Side-chain choices for a minibinder against NADH-quinone oxidoreductase

The surface covered by this binder is a proline-rich loop and its flanking helices, where hydrophobic side chains lie among charged groups and exposed backbone. It belongs to an NADH-quinone oxidoreductase sequence from Anaerolineaceae, possibly a single domain. All structures and binding effects here were computed and would need checking by experiment.

Target sequence: MNDQINRFMQLARLEKPEDRVDGIWFTAPGVDRNALTGAANELKFRLSTATCLERGDGEFDVIYHFVHESLAVNVRTTTKSQHMPSLARFLPSASWIEREMHDLYAVTFDGHPDPRPLVRPPQMPEGFFRKSAAESLLKESEAK

Starting binder sequence: SRLEREYISKLKEKGYKLTFSDKYIDSDGYEVNGYLFKSKKGLMAFLYVRENDPPTVYIVKFKN

Folding the sequences together gives this model.
């Protein structure tokens, strides 16, 4: 394990790293926003993008994809009541990604400094990529 | 744009059918073309094209 990865894990309060073919993975039930963003800023881990995945229990997994010296470091966490703490105040690069995730999946990022819509067309509901919303859009298309 | 047309073409080649499109101004004031596609395999794709930016594609599987 790279010394910088060990330091990141300790500062971000993450545990049990998994070394996969596509990088290092951490899975946590929640994220400590100050610890995670503080670790990333101190150690110069860049947030590249994020992924949002609808679960079967009505919650969403959010995966923050970091890069450090060409190594991918992925932090996967789960929403609570479809809420997440926003990273955007302390990691400005998260701002657009979190606005996208809110538009597509209606996940609320608490404390986001600029929570305006980004990609959602005015005619589309928040969360139009949720499975139930996508199914409704498909039924409307088929009825025509 | 040429790149926008290429993305639409590639989606159609993969079996996506256009179901909705709109031109709108996003919250940042940029003109955007948005395109929604569906496929027979239960996939939905949203093509987001902000002026002067490369297109972005979002894909979700909504049905098994």

The 64-residue binder faced the target with four strands and their loops. Below, residues numbered up to 64 are the binder's, and those from 96 upward are the target's. Each trial was made from, and compared with, the best design so far, called the template.

1. K38Q in strand 2, paired with Y48L in strand 3, caused a large predicted loss. Lys38 had packed against the target's Leu138 and hydrogen-bonded to Ser141, while Tyr48 had bonded to the Leu118 backbone and touched Val119. The variant could not be placed reliably on the target, so its contacts were unknown, and neither mutation could be blamed alone. The starting design remained the template.

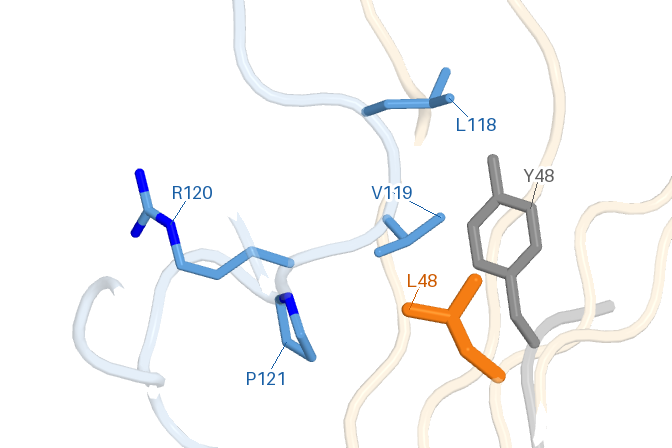
Y48L, laid onto the earlier design's pose near Leu118, Val119, Arg120 and Pro121, with the old side chain gray, the new one orange and target residues blue. In every panel, a dashed line is a polar contact in that particular model; some don't hold up in repeat predictions, and the text doesn't count them.

2. With the loop mutation D53M, predicted binding improved. Asp53 had made no steady target contact, whereas methionine rested on the target's Trp96. A flexible, nonpolar side chain probably suited the indole ring better than a carboxylate did. Although the binder's Lys38 lost its hydrogen bond to Ser141, D53M was carried forward.

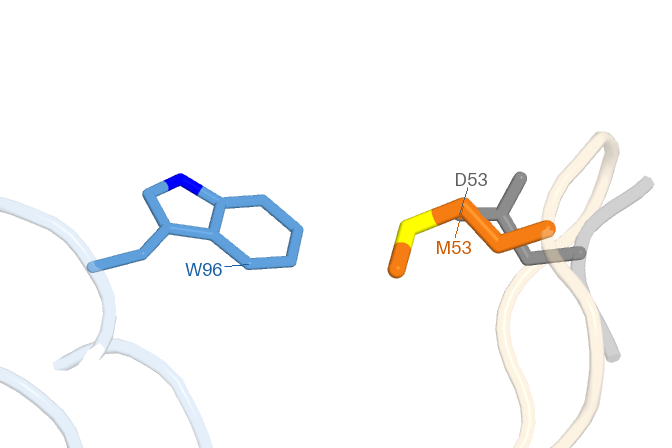
D53M beside the target's Trp96.

3. F46M, in strand 3, reduced predicted binding. Phe46 had fitted against the target's Val119, Pro121, Phe128 and Phe129, and methionine reached all but Val119. Elsewhere, Asp22 lost a hydrogen bond to Gln123 and Phe62 left Lys131. The broad ring seemed to fill this hydrophobic patch better than a slender chain, and it stayed.

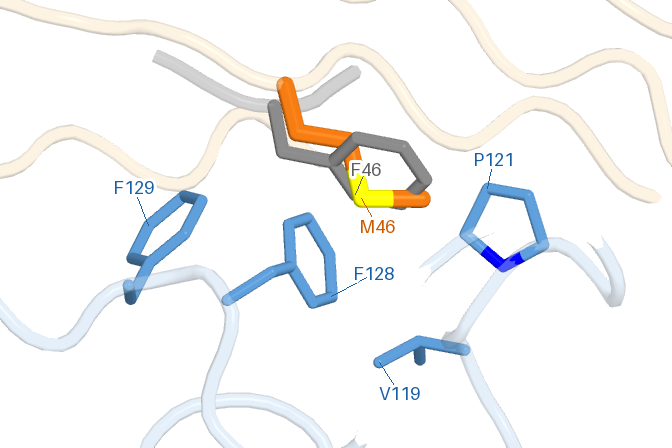
F46M among target residues Val119, Pro121, Phe128 and Phe129.

4. The modelled interface deteriorated sharply with Y48R and Y58L. In the template, Tyr58 on strand 4 hydrogen-bonded to the target's Glu100 and packed against it, Leu104, Val119 and Phe129, while Tyr48 met Leu118 and Val119. No dependable pose emerged for the variant. Removing both rings may have stripped away too much packing, although the new charge could also have mattered.

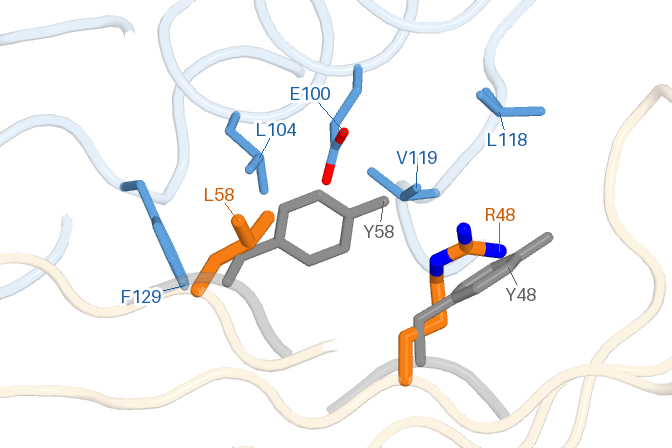
Y58L and Y48R with target residues Glu100, Leu104, Leu118, Val119 and Phe129.

5. T19I and D22E, both in strand 1, gave a predicted gain. Thr19 had only grazed the target's Ser141, whereas isoleucine packed against it and Leu138. Asp22 had hydrogen-bonded to Gln123; the longer glutamate bonded to that residue's backbone and lay against Pro121 and Gln123. A close approach between the like charges of Asp28 and the target's Asp114 also disappeared. Extra nonpolar surface and longer reach may each have helped, and both mutations entered the template.

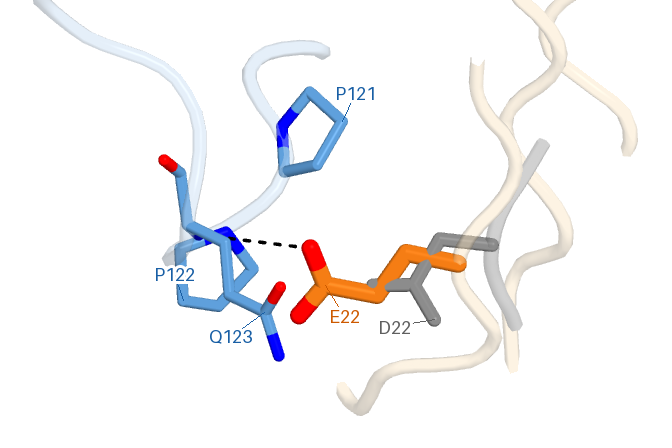
D22E next to target residues Pro121, Pro122 and Gln123.

6. Predicted binding fell greatly with D26L in strand 1 and D28T in the adjoining loop. Position 26 merely brushed the target's Leu118 before and after. Asp28, however, had formed salt bridges with Arg99 and Arg116, and threonine found no lasting partner. The hydrogen bonds from Glu22 to the Gln123 backbone and from the Ser27 backbone to Arg116 also went. Lost charge pairing was the likelier cause, though it was not tested separately.

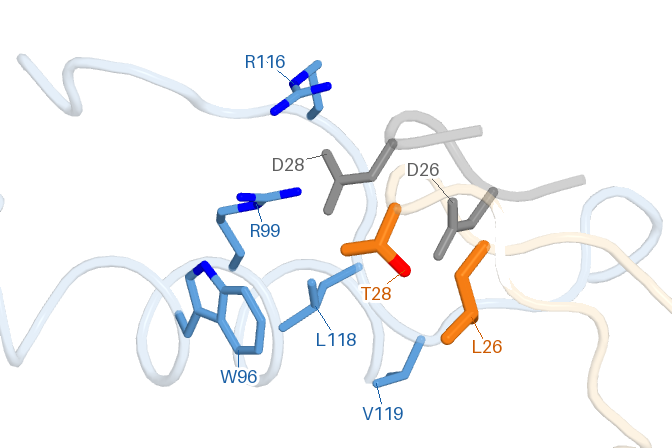
D28T and D26L with target residues Trp96, Arg99, Arg116, Leu118 and Val119.

7. Combining L36K in strand 2 with F46V produced a large predicted loss. Leu36 had lain against the target's Met124 and Phe128, beside the patch covered by Phe46. The variant's placement was too uncertain to assign contacts. Plausibly, a charge and a much smaller side chain were a poor match for this continuous nonpolar surface.

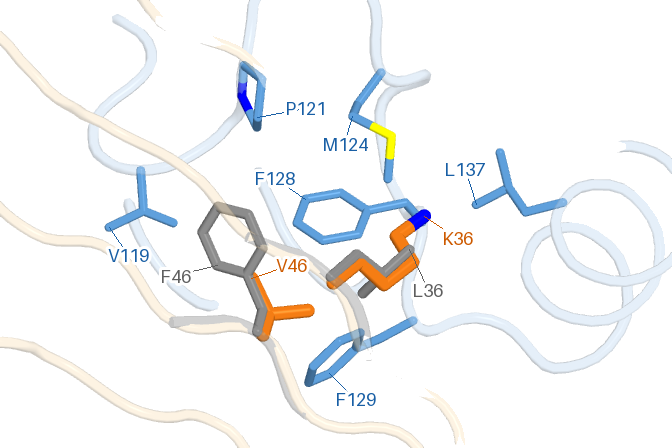
F46V and L36K, laid onto the earlier design's pose, with target residues Val119, Pro121, Met124, Phe128, Phe129 and Leu137.

8. The loop mutation S27M reduced predicted binding. Ser27 had hydrogen-bonded to the target's Arg99 and to the Pro117 backbone. Methionine lost both bonds, although it kept the backbone bond to Arg116 and packed against Arg116 and Pro117. Added bulk apparently could not replace a small hydroxyl in this polar corner.

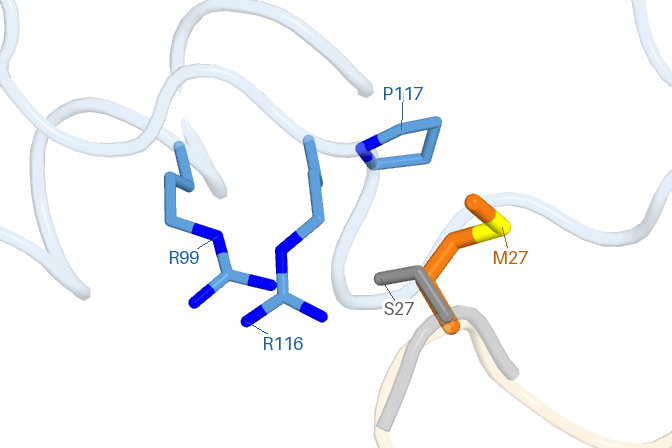
S27M near the target's Arg99, Arg116 and Pro117.

9. E22Q led to a predicted loss. Glutamine preserved the packing against the target's Pro121 and Gln123 but lacked the hydrogen bond to the Gln123 backbone. Since the side chains are nearly the same size, the difference probably lay in chemistry, a carboxylate being a stronger hydrogen-bond acceptor than an amide. Glu22 was retained.

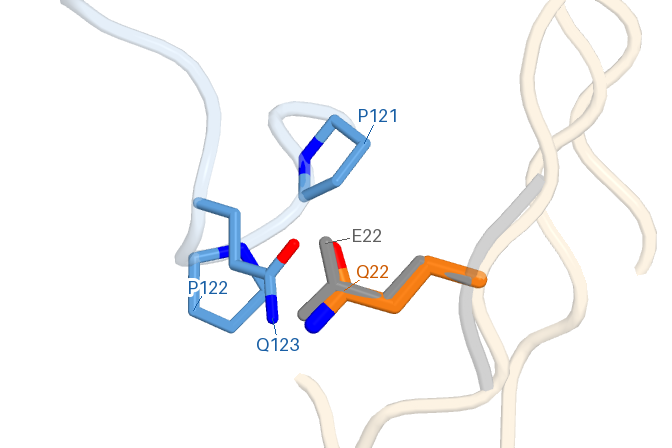
E22Q alongside target residues Pro121, Pro122 and Gln123.

10. With F46K and Y58P, the modelled interface deteriorated severely. Both original rings had contacted the target's Val119 and Phe129, and no trustworthy arrangement was found for the variant. Lysine would bring charge to a hydrophobic patch, and proline lacks the backbone NH used in strand pairing, so either could have contributed.

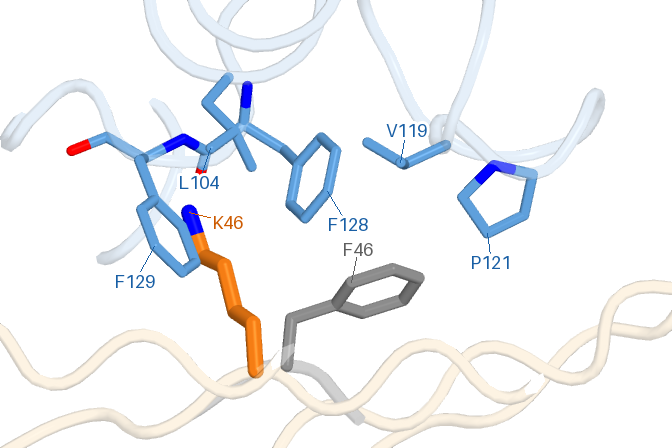
F46K, laid onto the earlier design's pose, with target residues Leu104, Val119, Pro121, Phe128 and Phe129.

11. D28L together with F46L greatly reduced predicted binding. Position 28 traded its salt bridges with the target's Arg99 and Arg116 for packing against Trp96, and Leu46 kept only Phe129 from the ring's former partners. Strand 1 loosened too: Ile19 left Ser141, Phe20 left Gln123 and Glu22 left Pro121. Both leucines gave up interactions, so the loss could not be assigned to one.

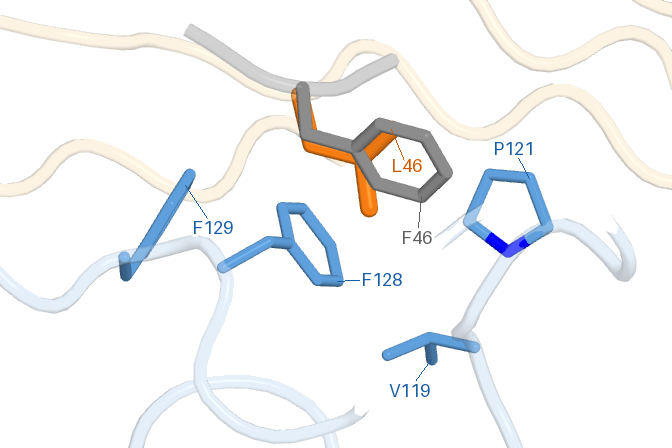
F46L facing target residues Val119, Pro121, Phe128 and Phe129.

12. Y48R and Y58S brought a large predicted loss. The tyrosines had offered hydrogen bonds to the target's Leu118 backbone and Glu100, along with packing around Val119; what replaced these was unclear because the pose was unreliable. The result echoed trial 4, but as both variants carried Arg48, neither isolated the role of Tyr58.

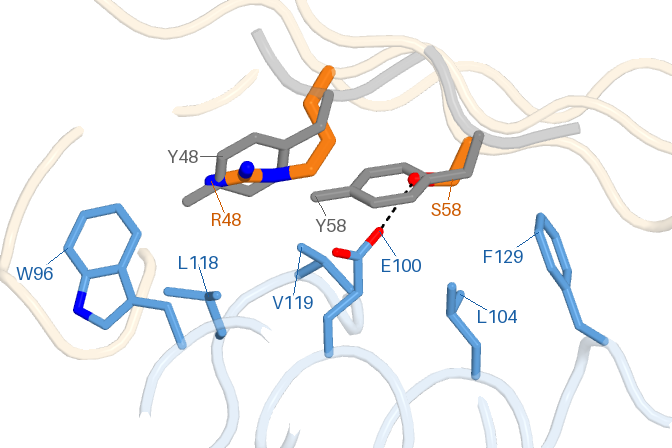
Y58S and Y48R with target residues Trp96, Glu100, Leu104, Leu118, Val119 and Phe129.

13. The modelled interface improved with K38Y in strand 2. Lysine and tyrosine both packed against the target's Leu138, so the contacts alone did not explain the gain. A rigid ring may have offered that leucine a broader surface than a mobile, charged chain. Tyr38 joined the template.

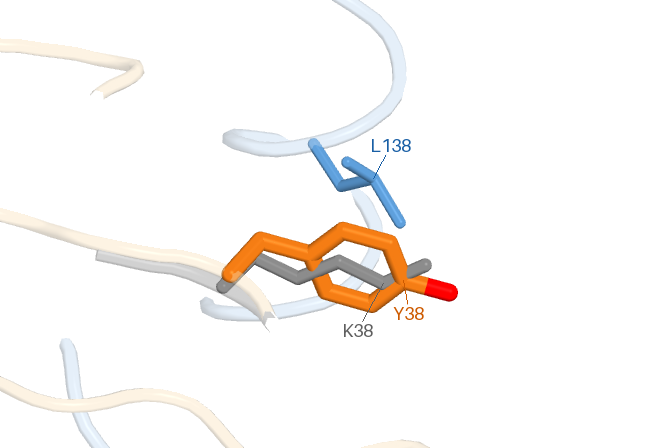
K38Y beside the target's Leu138.

14. Y24F in strand 1, combined with Y48S, left predicted binding essentially unchanged. Phe24 lost the hydrogen bond to the target's Val119 backbone but still covered Arg120, Pro121 and Pro122. Ser48 still touched Val119 but lost the bond to the Leu118 backbone, which the binder's Arg50 took up, perhaps in compensation. Neither tyrosine hydroxyl appeared indispensable in this setting. The template stayed as it was.

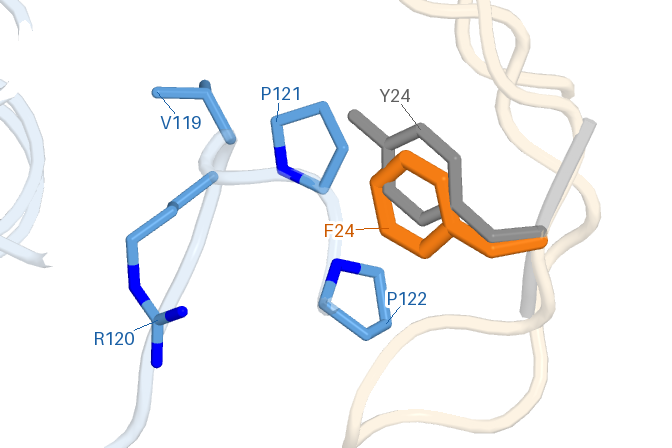
Y24F with target residues Val119, Arg120, Pro121 and Pro122.

15. Predicted binding was reduced by Y24I. Isoleucine touched only the target's Pro122, giving up Arg120, Pro121 and the bond to the Val119 backbone. Nearby, Ser27 lost its hold on Arg116 and Pro117. Set beside trial 14, this suggested that the flat ring at position 24 mattered more than its hydroxyl.

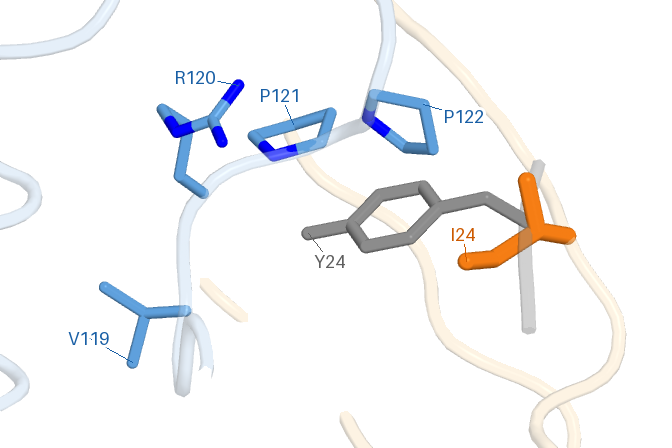
Y24I near target residues Val119, Arg120, Pro121 and Pro122.

16. I59R, in strand 4, made no appreciable difference to predicted binding. Either side chain only skimmed the target's Phe129, which may explain why a charge was tolerated. Phe62 gained contact with Phe129 and the Lys63 backbone bonded to Lys131, without evident net benefit. The mutation was not kept.

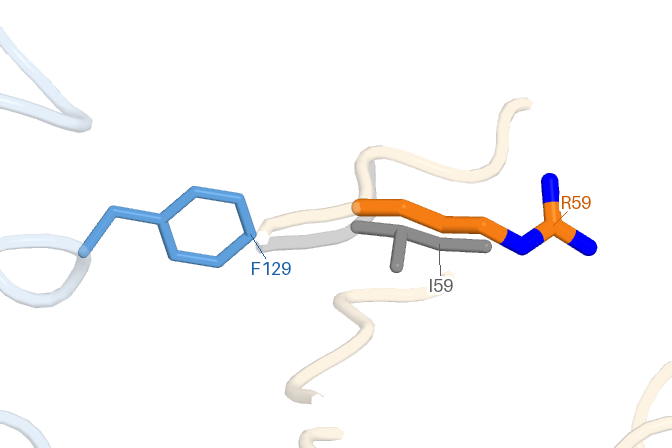
I59R and the target's Phe129.

17. V60M, one position further along strand 4, resulted in a predicted loss. Both residues packed against the target's Phe129, while the binder's Leu36 shifted from Phe128 to Leu137. The longer side chain may have disturbed neighbouring packing, though the contacts gave no firm explanation.

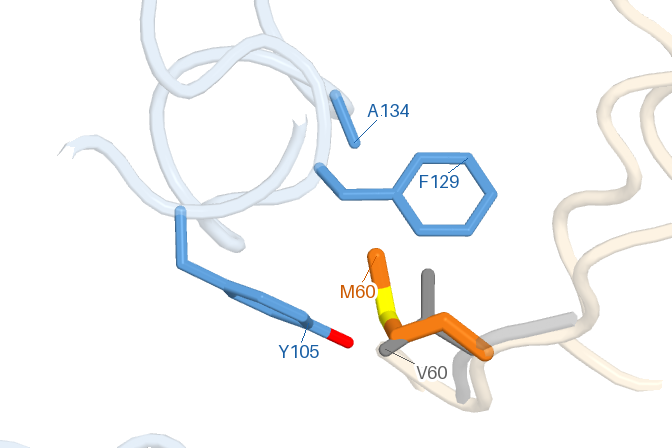
V60M with target residues Tyr105, Phe129 and Ala134.

18. F46R made the modelled interface deteriorate greatly. Arginine still lay against the target's Pro121, Phe128 and Phe129, but exchanged packing on Val119 for a hydrogen bond to its backbone. Tyr24 lost its own bond to that backbone and Glu22 parted from Gln123, although Tyr48 gained packing against Leu118. The cost of burying a charge, together with the disruption of strand 1, probably outweighed the new contacts.

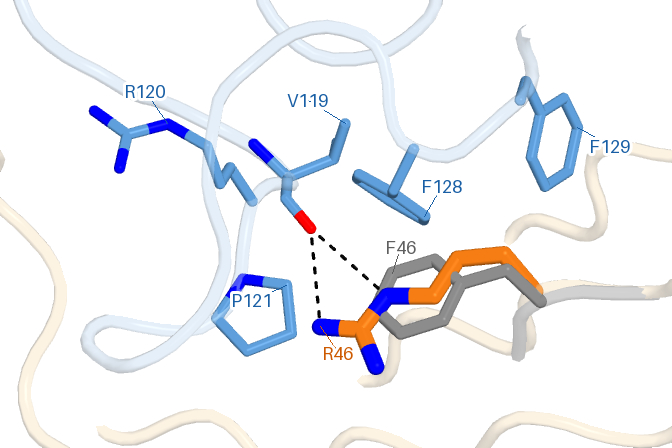
F46R among target residues Val119, Arg120, Pro121, Phe128 and Phe129.

The best design overall was the template from trial 13, carrying T19I, D22E, K38Y and D53M. Its predicted binding was greatly improved over the start, and its interface was modelled with confidence.

Final binder sequence: SRLEREYISKLKEKGYKLIFSEKYIDSDGYEVNGYLFYSKKGLMAFLYVRENMPPTVYIVKFKN

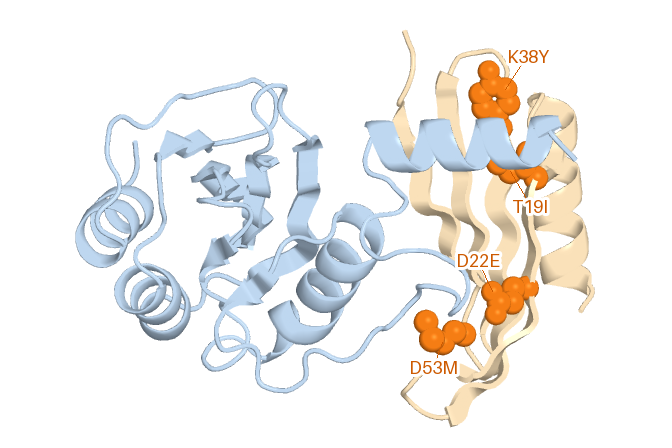
The whole final complex, with the target pale blue, the binder pale orange and the side chains that differ from the start as orange spheres.

For this target, the predictions favor an aromatic centre over Val119, Pro121, Phe128 and Phe129. Binder position 46 did best as phenylalanine, with methionine poorer and arginine far poorer. Position 24 favored a ring against the target's prolines. Tyr58 combined packing with a bond to Glu100, and Leu36 covered Met124 and Phe128; both seem worth keeping, although neither was changed alone. Position 48 accepted serine in a variant where Arg50 supplied its hydrogen bond.

Around this centre, the predictions favor a small hydroxyl at binder position 27 and, on evidence from paired mutations, an acid at 28, facing the target's Arg99 and Arg116. Glutamate suited position 22, where it reached the Gln123 backbone. Methionine at 53 against Trp96 and tyrosine at 38 against Leu138 each gave predicted gains, and isoleucine at 19 may have helped. The modelled results argue against putting charge in the hydrophobic centre, replacing the rings at 24 and 46 with aliphatic chains, lengthening Val60 to methionine, or trading the loop's polar interactions for nonpolar bulk.